# Designing a minibinder for RsfS

The target is ribosomal silencing factor RsfS from Erysipelothrix sp.

Target sequence: MNNLILEKTIKVLQDKLAKEINIIDFQKENPFTDYFVICETGSQRQIDAVLSGFNELRKKEEIEIRDIDGKASSGWVAIDLYDVVVHVFDKETRNHYEIDKLFYKYPQKMVKEDVSDLS

Starting binder: QEVIRKLRLVARTIKVQGAIRFIDVFAAFAEFLQETEEDPNFDEKVELAFEAFEAYRNGDAELVEELIEKLAQ

Co-folded model of the target and the binder:
Amino acid sequence: MNNLILEKTIKVLQDKLAKEINIIDFQKENPFTDYFVICETGSQRQIDAVLSGFNELRKKEEIEIRDIDGKASSGWVAIDLYDVVVHVFDKETRNHYEIDKLFYKYPQKMVKEDVSDLS
Amino acid sequence: QEVIRKLRLVARTIKVQGAIRFIDVFAAFAEFLQETEEDPNFDEKVELAFEAFEAYRNGDAELVEELIEKLAQ
């Protein structure tokens, strides 16, 4: 994984215990973004924690956030980092939309739960 | 077709209200793509959807509507 924004995104999600983190690589064929990062949390409170993590990342790492859209209470939030768009779902909403399936034609990689590989 | 009706409502909302959340736009497109997943031109529909997302991000409500009407065909 050679994208700095993508690496930092994954770290935030893992630190906030987001699960089933999937990376969709649009191979620069997408006019909107280069990557979707799709994940789920166990609760709307965890979605809020993820949002706090991205706000912290923006402040500490000078990472630019174009927009944060949606609400934790709706079970879906999108975080637009220009080259990466993060979709944070609760489980029910993720199962409803099945975004991963819609883009099956593009390369996808599930992130392992432990970045350090210390299982 | 219910998903096409929802997409057209999105286009109208963008033009009339001037502000609609990206996630609401994306949700309407996702439902449309789910219902048309088996279409032989599904890949083209996905490409049009991303063009619409970019148009929406750029504030081009007319292009969003044009792209939605292409999807409806």
């Amino acid at each position: 994984m050679n994208n700095l924004i993508l690496e930092k995104t994954i770290k935030v999600l893992q630190d906030k215990l987001a699960k089933e983190i999937n990376i969709i690589d649009f191979q620069k064929e997408n006019p909107f973004t280069d990557y979707f990062v799709i994940c789920e949390t166990g609760s709307q409170r965890q979605i809020d924690a993820v949002l706090s993590g991205f706000n912290e990342l923006r402040k500490k790492e000078e990472i630019e956030i174009r927009d944060i859209d949606g609400k934790a209470s709706s079970g879906w939030v999108a975080i637009d980092l220009y080259d990466v768009v993060v979709h944070v779902f609760d489980k029910e909403t993720r199962n409803h939309y099945e975004i991963d399936k819609l883009f099956y034609k593009y390369p996808q990689k599930m992130v392992k739960e432990d970045v350090s590989d210390l299982s | 077709q219910e998903v096409i009706r929802k997409l057209r409502l999105v286009a109208r909302t963008i033009k009339v209200q001037g502000a609609i959340r990206f996630i609401d736009v994306f949700a309407a497109f996702a439902e449309f793509l789910q219902e048309t997943e088996e279409d032989p031109n599904f890949d083209e529909k996905v490409e049009l959807a991303f063009e619409a997302f970019e148009a929406y991000r750029n504030g081009d409500a007319e292009l969003v509507e044009e792209l939605i009407e292409k999807l409806a065909q």

All structures and binding outcomes here are computed, and none is measured.

## 1. A27G+F50Q+E54A

What happens when the binder receives A27G in helix 2 and F50Q+E54A in helix 3? The combination is predicted to be harmless but no improvement, so the starting design remains the incumbent.

Binder F50 lies against the target's F26, N30, P31, F32, F36 and F103. Glutamine keeps only N30 and F103, adding a hydrogen bond to target Y106. G27 just grazes target W76 and Y97, while A54 reaches target F32 as well as P31. Losses and gains may cancel.

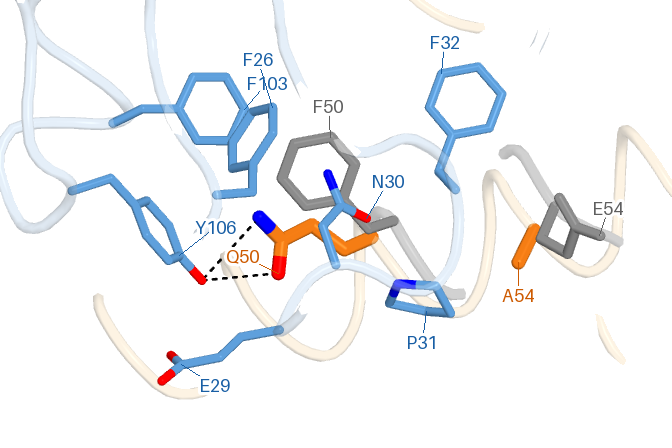
F50Q+E54A near target P31, F32, F103 and Y106, with old side chains gray, new ones orange and target residues blue. Dashes in these pictures mark polar contacts in a single prediction; a bond that most other predictions lack is treated as absent in the text.

## 2. I23K+E54A

How does E54A fare alongside I23K in helix 2? The calculation favors the pair, which becomes the incumbent.

Like isoleucine, K23 packs against target D69, G70 and W76 and makes a backbone hydrogen bond to D69. It gives up target V77 but adds hydrogen bonds to S74 and the W76 backbone. A long chain with a polar tip plausibly suits this partly polar patch. A54 keeps its contact with target P31, and neither mutation is tested alone.

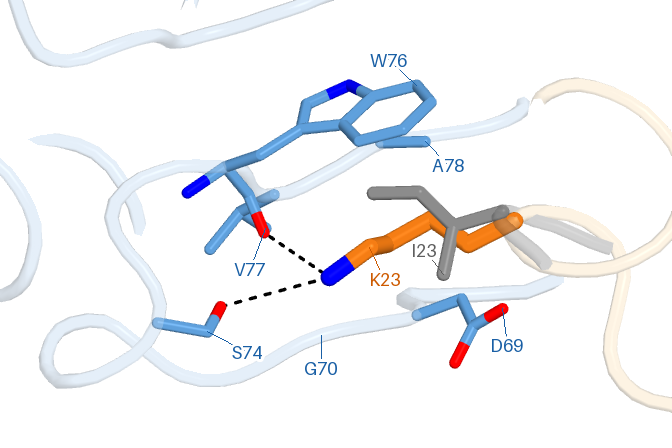
I23K beside target D69, G70, S74 and W76.

## 3. F26L

What if F26L places leucine in the binder's helix 2? The design is inferior by the score and is dropped.

The phenylalanine touches target F36, W76, H87 and I99, whereas leucine reaches only W76. Binder F50 also loses target P31. The smaller side chain probably underfills this largely hydrophobic site in the current binder.

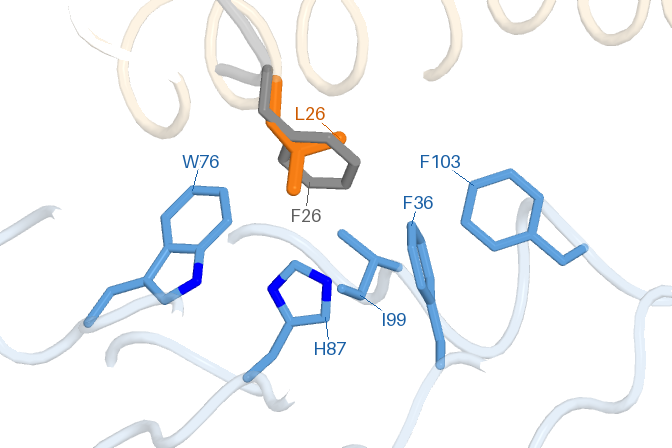
F26L among target F36, W76, H87 and I99.

## 4. Q34L+A49L+F53L

What comes of the leucine substitutions Q34L+A49L+F53L? They are predicted to be harmless, with no real gain, and the incumbent stays.

Binder Q34 hydrogen bonds to the backbone of target H96 and Y97. Leucine cannot, but still packs against target Y97 and L102. L53 covers target F32 as phenylalanine does, and binder position 49 has no lasting target contact either way. The retained packing may be enough.

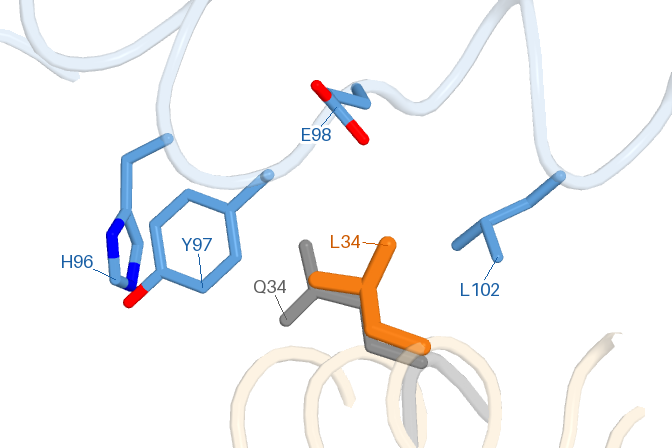
Q34L near target H96, Y97 and L102.

## 5. Q34L+V46I

And if Q34L is paired with V46I in helix 3? The calculation disfavors this design, so neither mutation is kept.

L34 again gives up its hydrogen bonds to the target backbone. I46 meets target F103 just as valine does, but binder L33 loses its own contact with that ring. The extra bulk may disturb shared packing, though the pair cannot show which mutation is responsible.

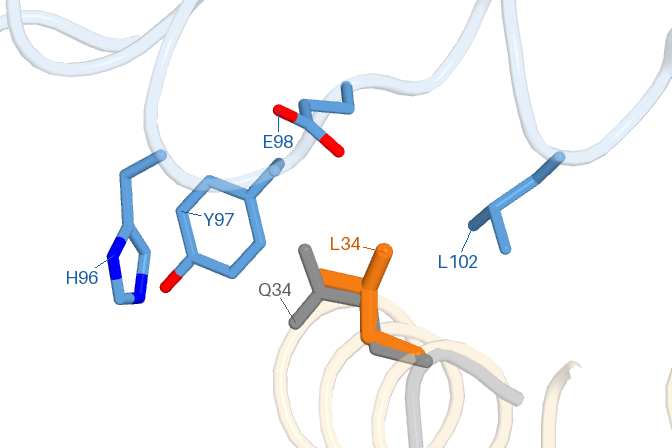
Q34L beside target H96, Y97, E98 and L102.

## 6. A54W+R57H

How does helix 3 take A54W+R57H? The pair is predicted to be severely harmful and is discarded.

The complex cannot be modelled with confidence, so only the old contacts offer clues. Binder A54 sits against target P31, where tryptophan may not fit. Binder R57 forms a salt bridge with target D80 and hydrogen bonds to the backbone of F32 and Y82. Histidine, shorter and usually uncharged, is unlikely to do the same. Either mutation could cause the loss.

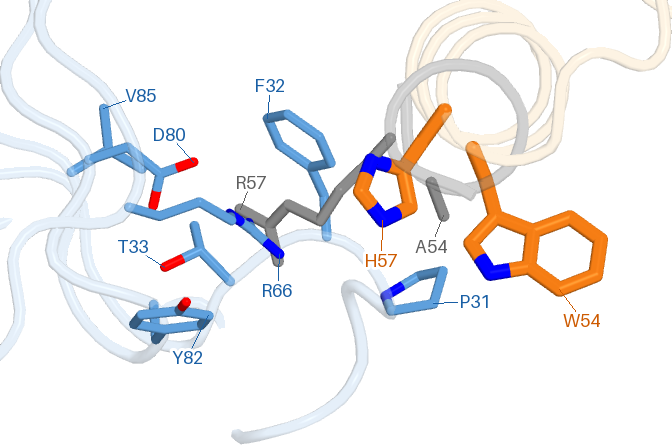
A54W+R57H near target P31, F32, R66, D80 and Y82.

## 7. V46I

What does V46I do by itself? It is about level by the score, leaving the incumbent in place.

Isoleucine preserves the contact with target F103, while binder L33 again loses it. That lost contact therefore does not by itself explain design 5, whose decline seems to involve Q34L or the combination.

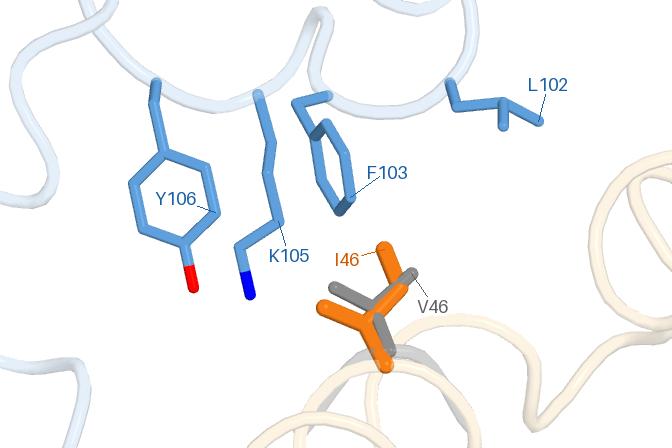
V46I near target L102, F103 and K105.

## 8. F26L+E37R+F53L

What follows when F26L and F53L join the loop mutation E37R? Together they are predicted to be helpful, and all three enter the incumbent.

Binder L26 again touches only target W76, and L53 stays on target F32. R37 forfeits glutamate's salt bridge with target K101 and finds no stable partner. Elsewhere, binder F22 gains target D80, and binder E31 hydrogen bonds to target Y97. These contacts do not clearly explain the gain, but the cost of F26L alone is evidently offset in this company.

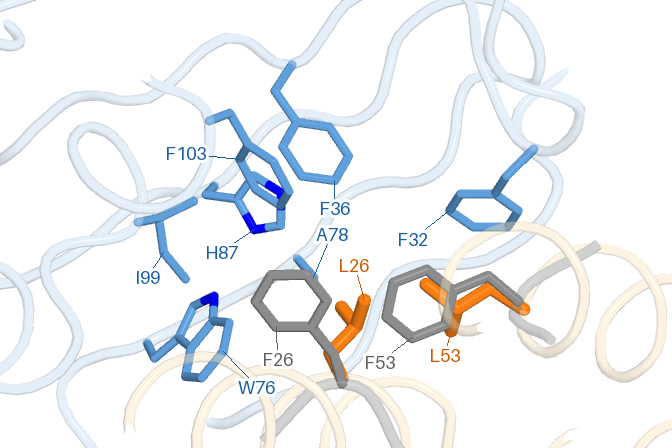
F26L+F53L near target F32, F36, W76 and H87.

## 9. A27K+L33F+Q34I

How does helix 2 respond to A27K+L33F+Q34I? The result is inferior by the score, and the incumbent stands.

K27 reaches target Y97 as well as W76, F33 stays on target L102 and F103, and I34 keeps packing but loses the hydrogen bonds to the target backbone. Meanwhile binder L26, A30 and V46 lose target W76, Y97 and F103, respectively. The larger side chains may push their neighbors off the surface.

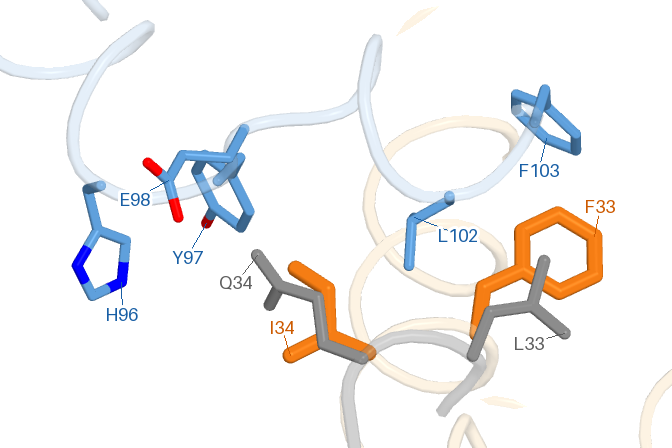
L33F+Q34I beside target Y97, L102 and F103.

## 10. V3P

What is the effect of V3P at the start of helix 1? The calculation favors it, making this design the incumbent.

Neither valine nor proline here keeps contact with the target. Proline often fits the first turn of a helix, so it may act through the binder's fold. Binder R57 regains a hydrogen bond to the backbone of target Y82, but the contacts give no direct explanation.

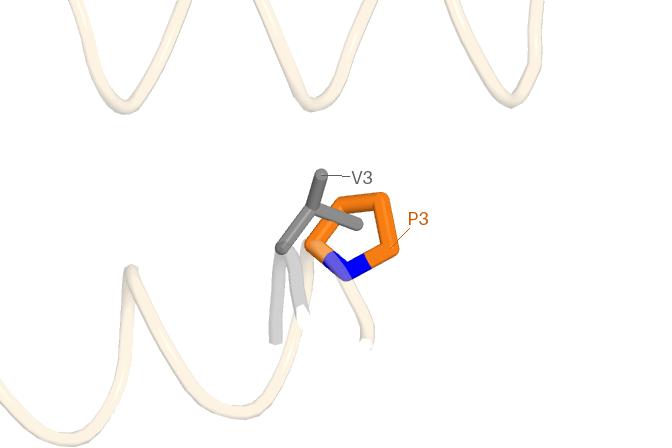
V3P, with no target residue close enough to be drawn.

## 11. A27G

What if A27G is made alone? It is predicted to be strongly harmful, and alanine stays.

Alanine's methyl group rests on target W76, while glycine only brushes W76 and Y97. Binder F22 also loses target D67 and D80, and binder E31 switches its hydrogen bond from target Y97 to H96. Glycine may loosen helix 2 as well as remove packing. In design 1, the different background or accompanying mutations may mask that cost.

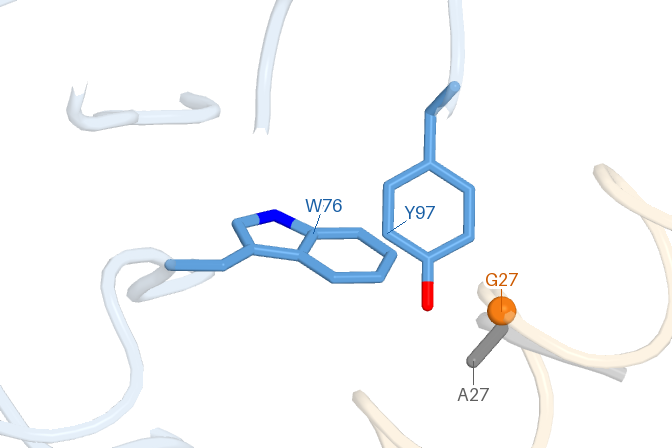
A27G next to target W76 and Y97.

## 12. F22L+A49L

Where does F22L+A49L leave the binder? This pair is disfavored by the calculation and is not carried forward.

Binder F22 spreads across target F32, D67, D69, A78 and D80. Leucine loses this packing, keeping only the backbone hydrogen bond to D69. Because position 49 still lacks any lasting target contact, the missing ring is the likelier cause, although it is not isolated here.

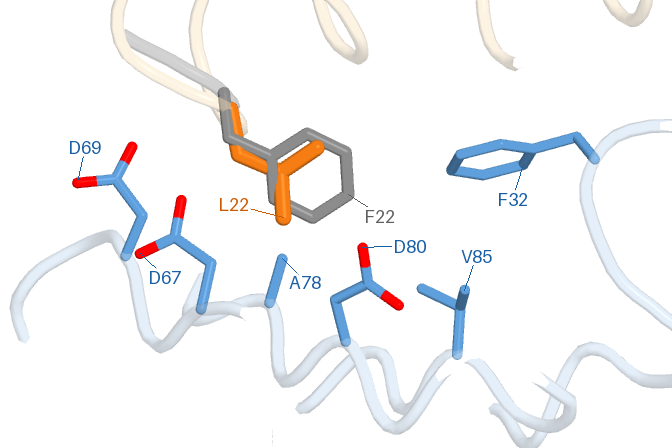
F22L near target F32, D67, D69, A78 and D80.

## 13. F22I

What about F22I at the same position? It is predicted to be harmful, so phenylalanine remains.

Isoleucine holds on to target D67, D69 and D80 but misses the hydrophobic F32 and A78. A new salt bridge between binder R37 and target E98 does not compensate. Both replacements suggest that this site needs the reach and flat face of a ring.

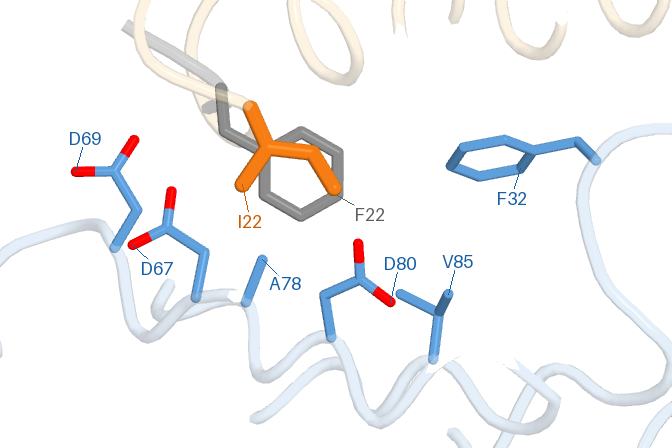
F22I among target F32, D67, D69, A78 and D80.

## 14. Q34H+A54G

How do Q34H+A54G compare with the incumbent? The score rates the design inferior, and it is set aside.

H34 hydrogen bonds to the backbone of target Y97 and E98 instead of H96 and Y97, and its packing shifts from Y97 to E98. G54 loses target P31 and hardly meets F32. Binder E31 also loses its hydrogen bond to target Y97. The shifted contacts and a more flexible helix 3 could both contribute.

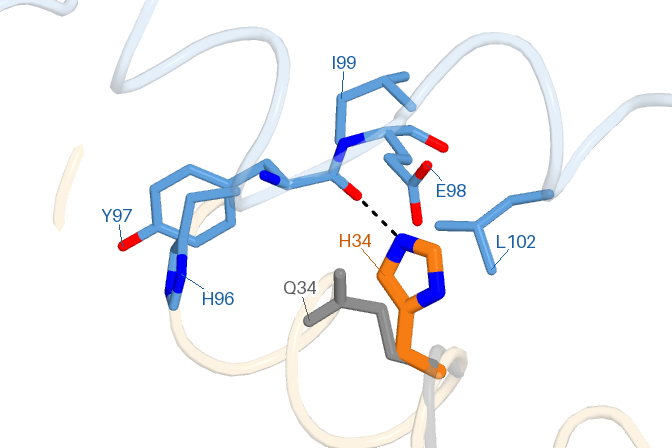
Q34H beside target H96, Y97, E98 and L102.

## 15. Q34L+V46I+A72L

What happens when Q34L+V46I comes with A72L in helix 4? The set is predicted to be harmless without being helpful, and the incumbent is unchanged.

L34 only skims target H96, Y97 and L102, while binder R37 now packs on L102. I46 keeps target F103, which binder L33 loses once more. Position 72 makes no stable contact with the target.

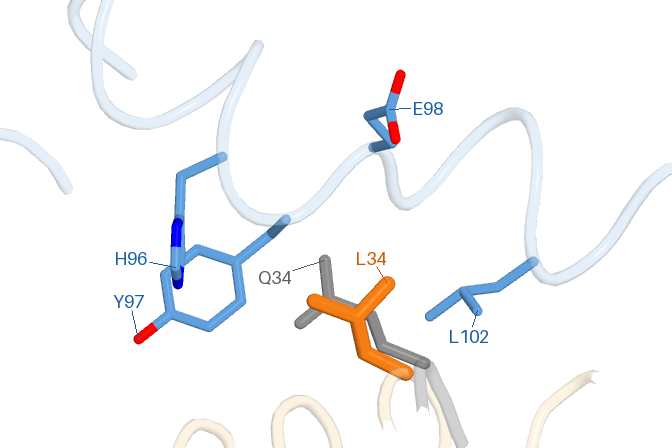
Q34L near target H96, Y97, E98 and L102.

## 16. Q34L

What does Q34L do alone? This design is superior by the score and becomes the incumbent.

Leucine again trades glutamine's hydrogen bonds for faint contact, and binder R37 settles against target L102. Binder A27 loses its packing on target W76, so the contacts do not readily explain the gain. Leucine's preference for helices may help. Unlike in design 15, binder L33 keeps target F103, and the comparison suggests that V46I, A72L or both cancel the benefit there.

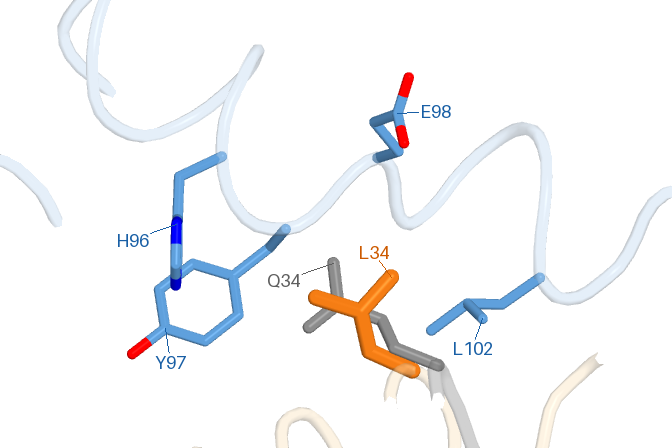
Q34L with target H96, Y97 and L102.

## 17. A27G

How does A27G fare in this background? The calculation disfavors it, though less sharply than in design 11, and it is not kept.

Alanine now only grazes target W76 and Y97, and glycine grazes just W76. With so little packing to lose, the decline points toward alanine's role in keeping helix 2 stable.

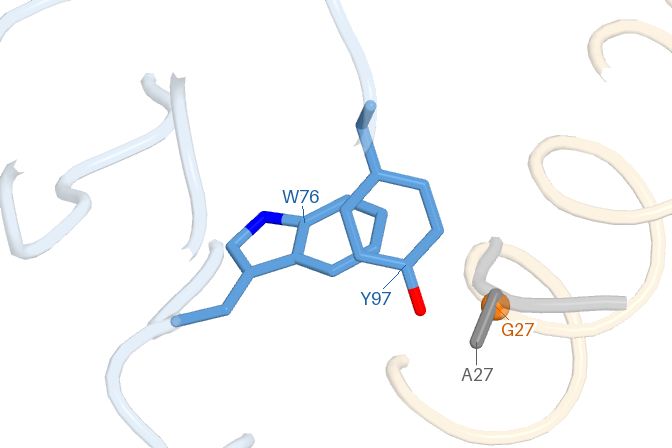
A27G beside target W76 and Y97.

## 18. K45R

What comes of K45R in helix 3? It is predicted to be harmful, so lysine is retained.

Both side chains are positive, and neither holds a contact with the target. The interface contacts leave this result unexplained.

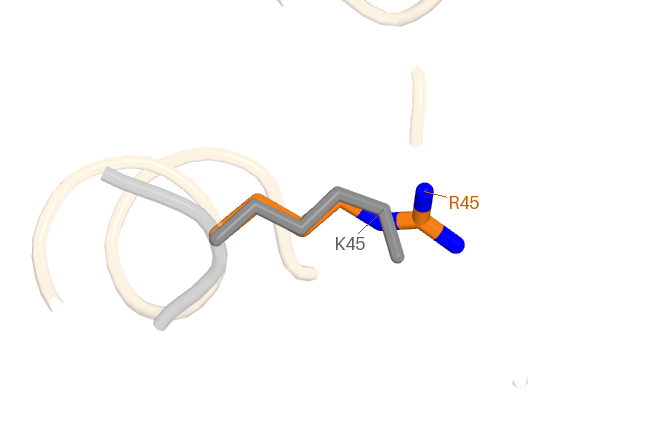
K45R, with no target residue near enough to be drawn.

## What the target wants

The best overall is design 16, carrying V3P+I23K+F26L+Q34L+E37R+F53L+E54A. It is far superior to the start by the score, and its interface is predicted with confidence.

Final binder: QEPIRKLRLVARTIKVQGAIRFKDVLAAFAEFLLETREDPNFDEKVELAFEALAAYRNGDAELVEELIEKLAQ

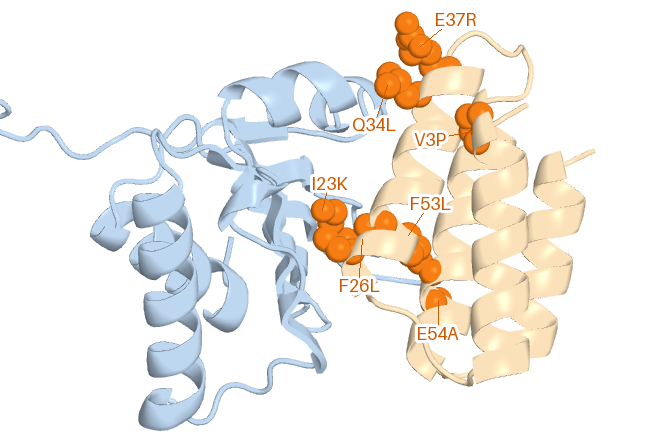
The whole final complex, with the target pale blue, the binder pale orange and side chains that differ from the start as orange spheres.

In binder helix 2, the predictions favor an aromatic ring at position 22, over target F32 and A78, and a long, polar-tipped lysine at 23, beside target D69 and W76. Leucine serves at 26, but only with accompanying mutations. Binder A30 and E31 meet target Y97, and L33 covers target L102 and F103. Position 34 can do without hydrogen bonds, with leucine favored in the later background.

In helix 3, the favored design places hydrophobic V46, F50, L53 and a small A54 across the target patch formed by P31, F32 and F103, although F50Q is tolerated in one combination. Salt bridges flank this patch, from binder D43 to target K105 and from binder R57 to target D80. Away from the interface, proline is favored at binder position 3 and lysine over arginine at 45.

The predictions argue against glycine at binder position 27, aliphatic replacements for F22, the combination A27K+L33F+Q34I, and especially A54W+R57H. They also favor retesting a mutation when its surroundings change, since F26L and Q34L each appear in both inferior and superior designs.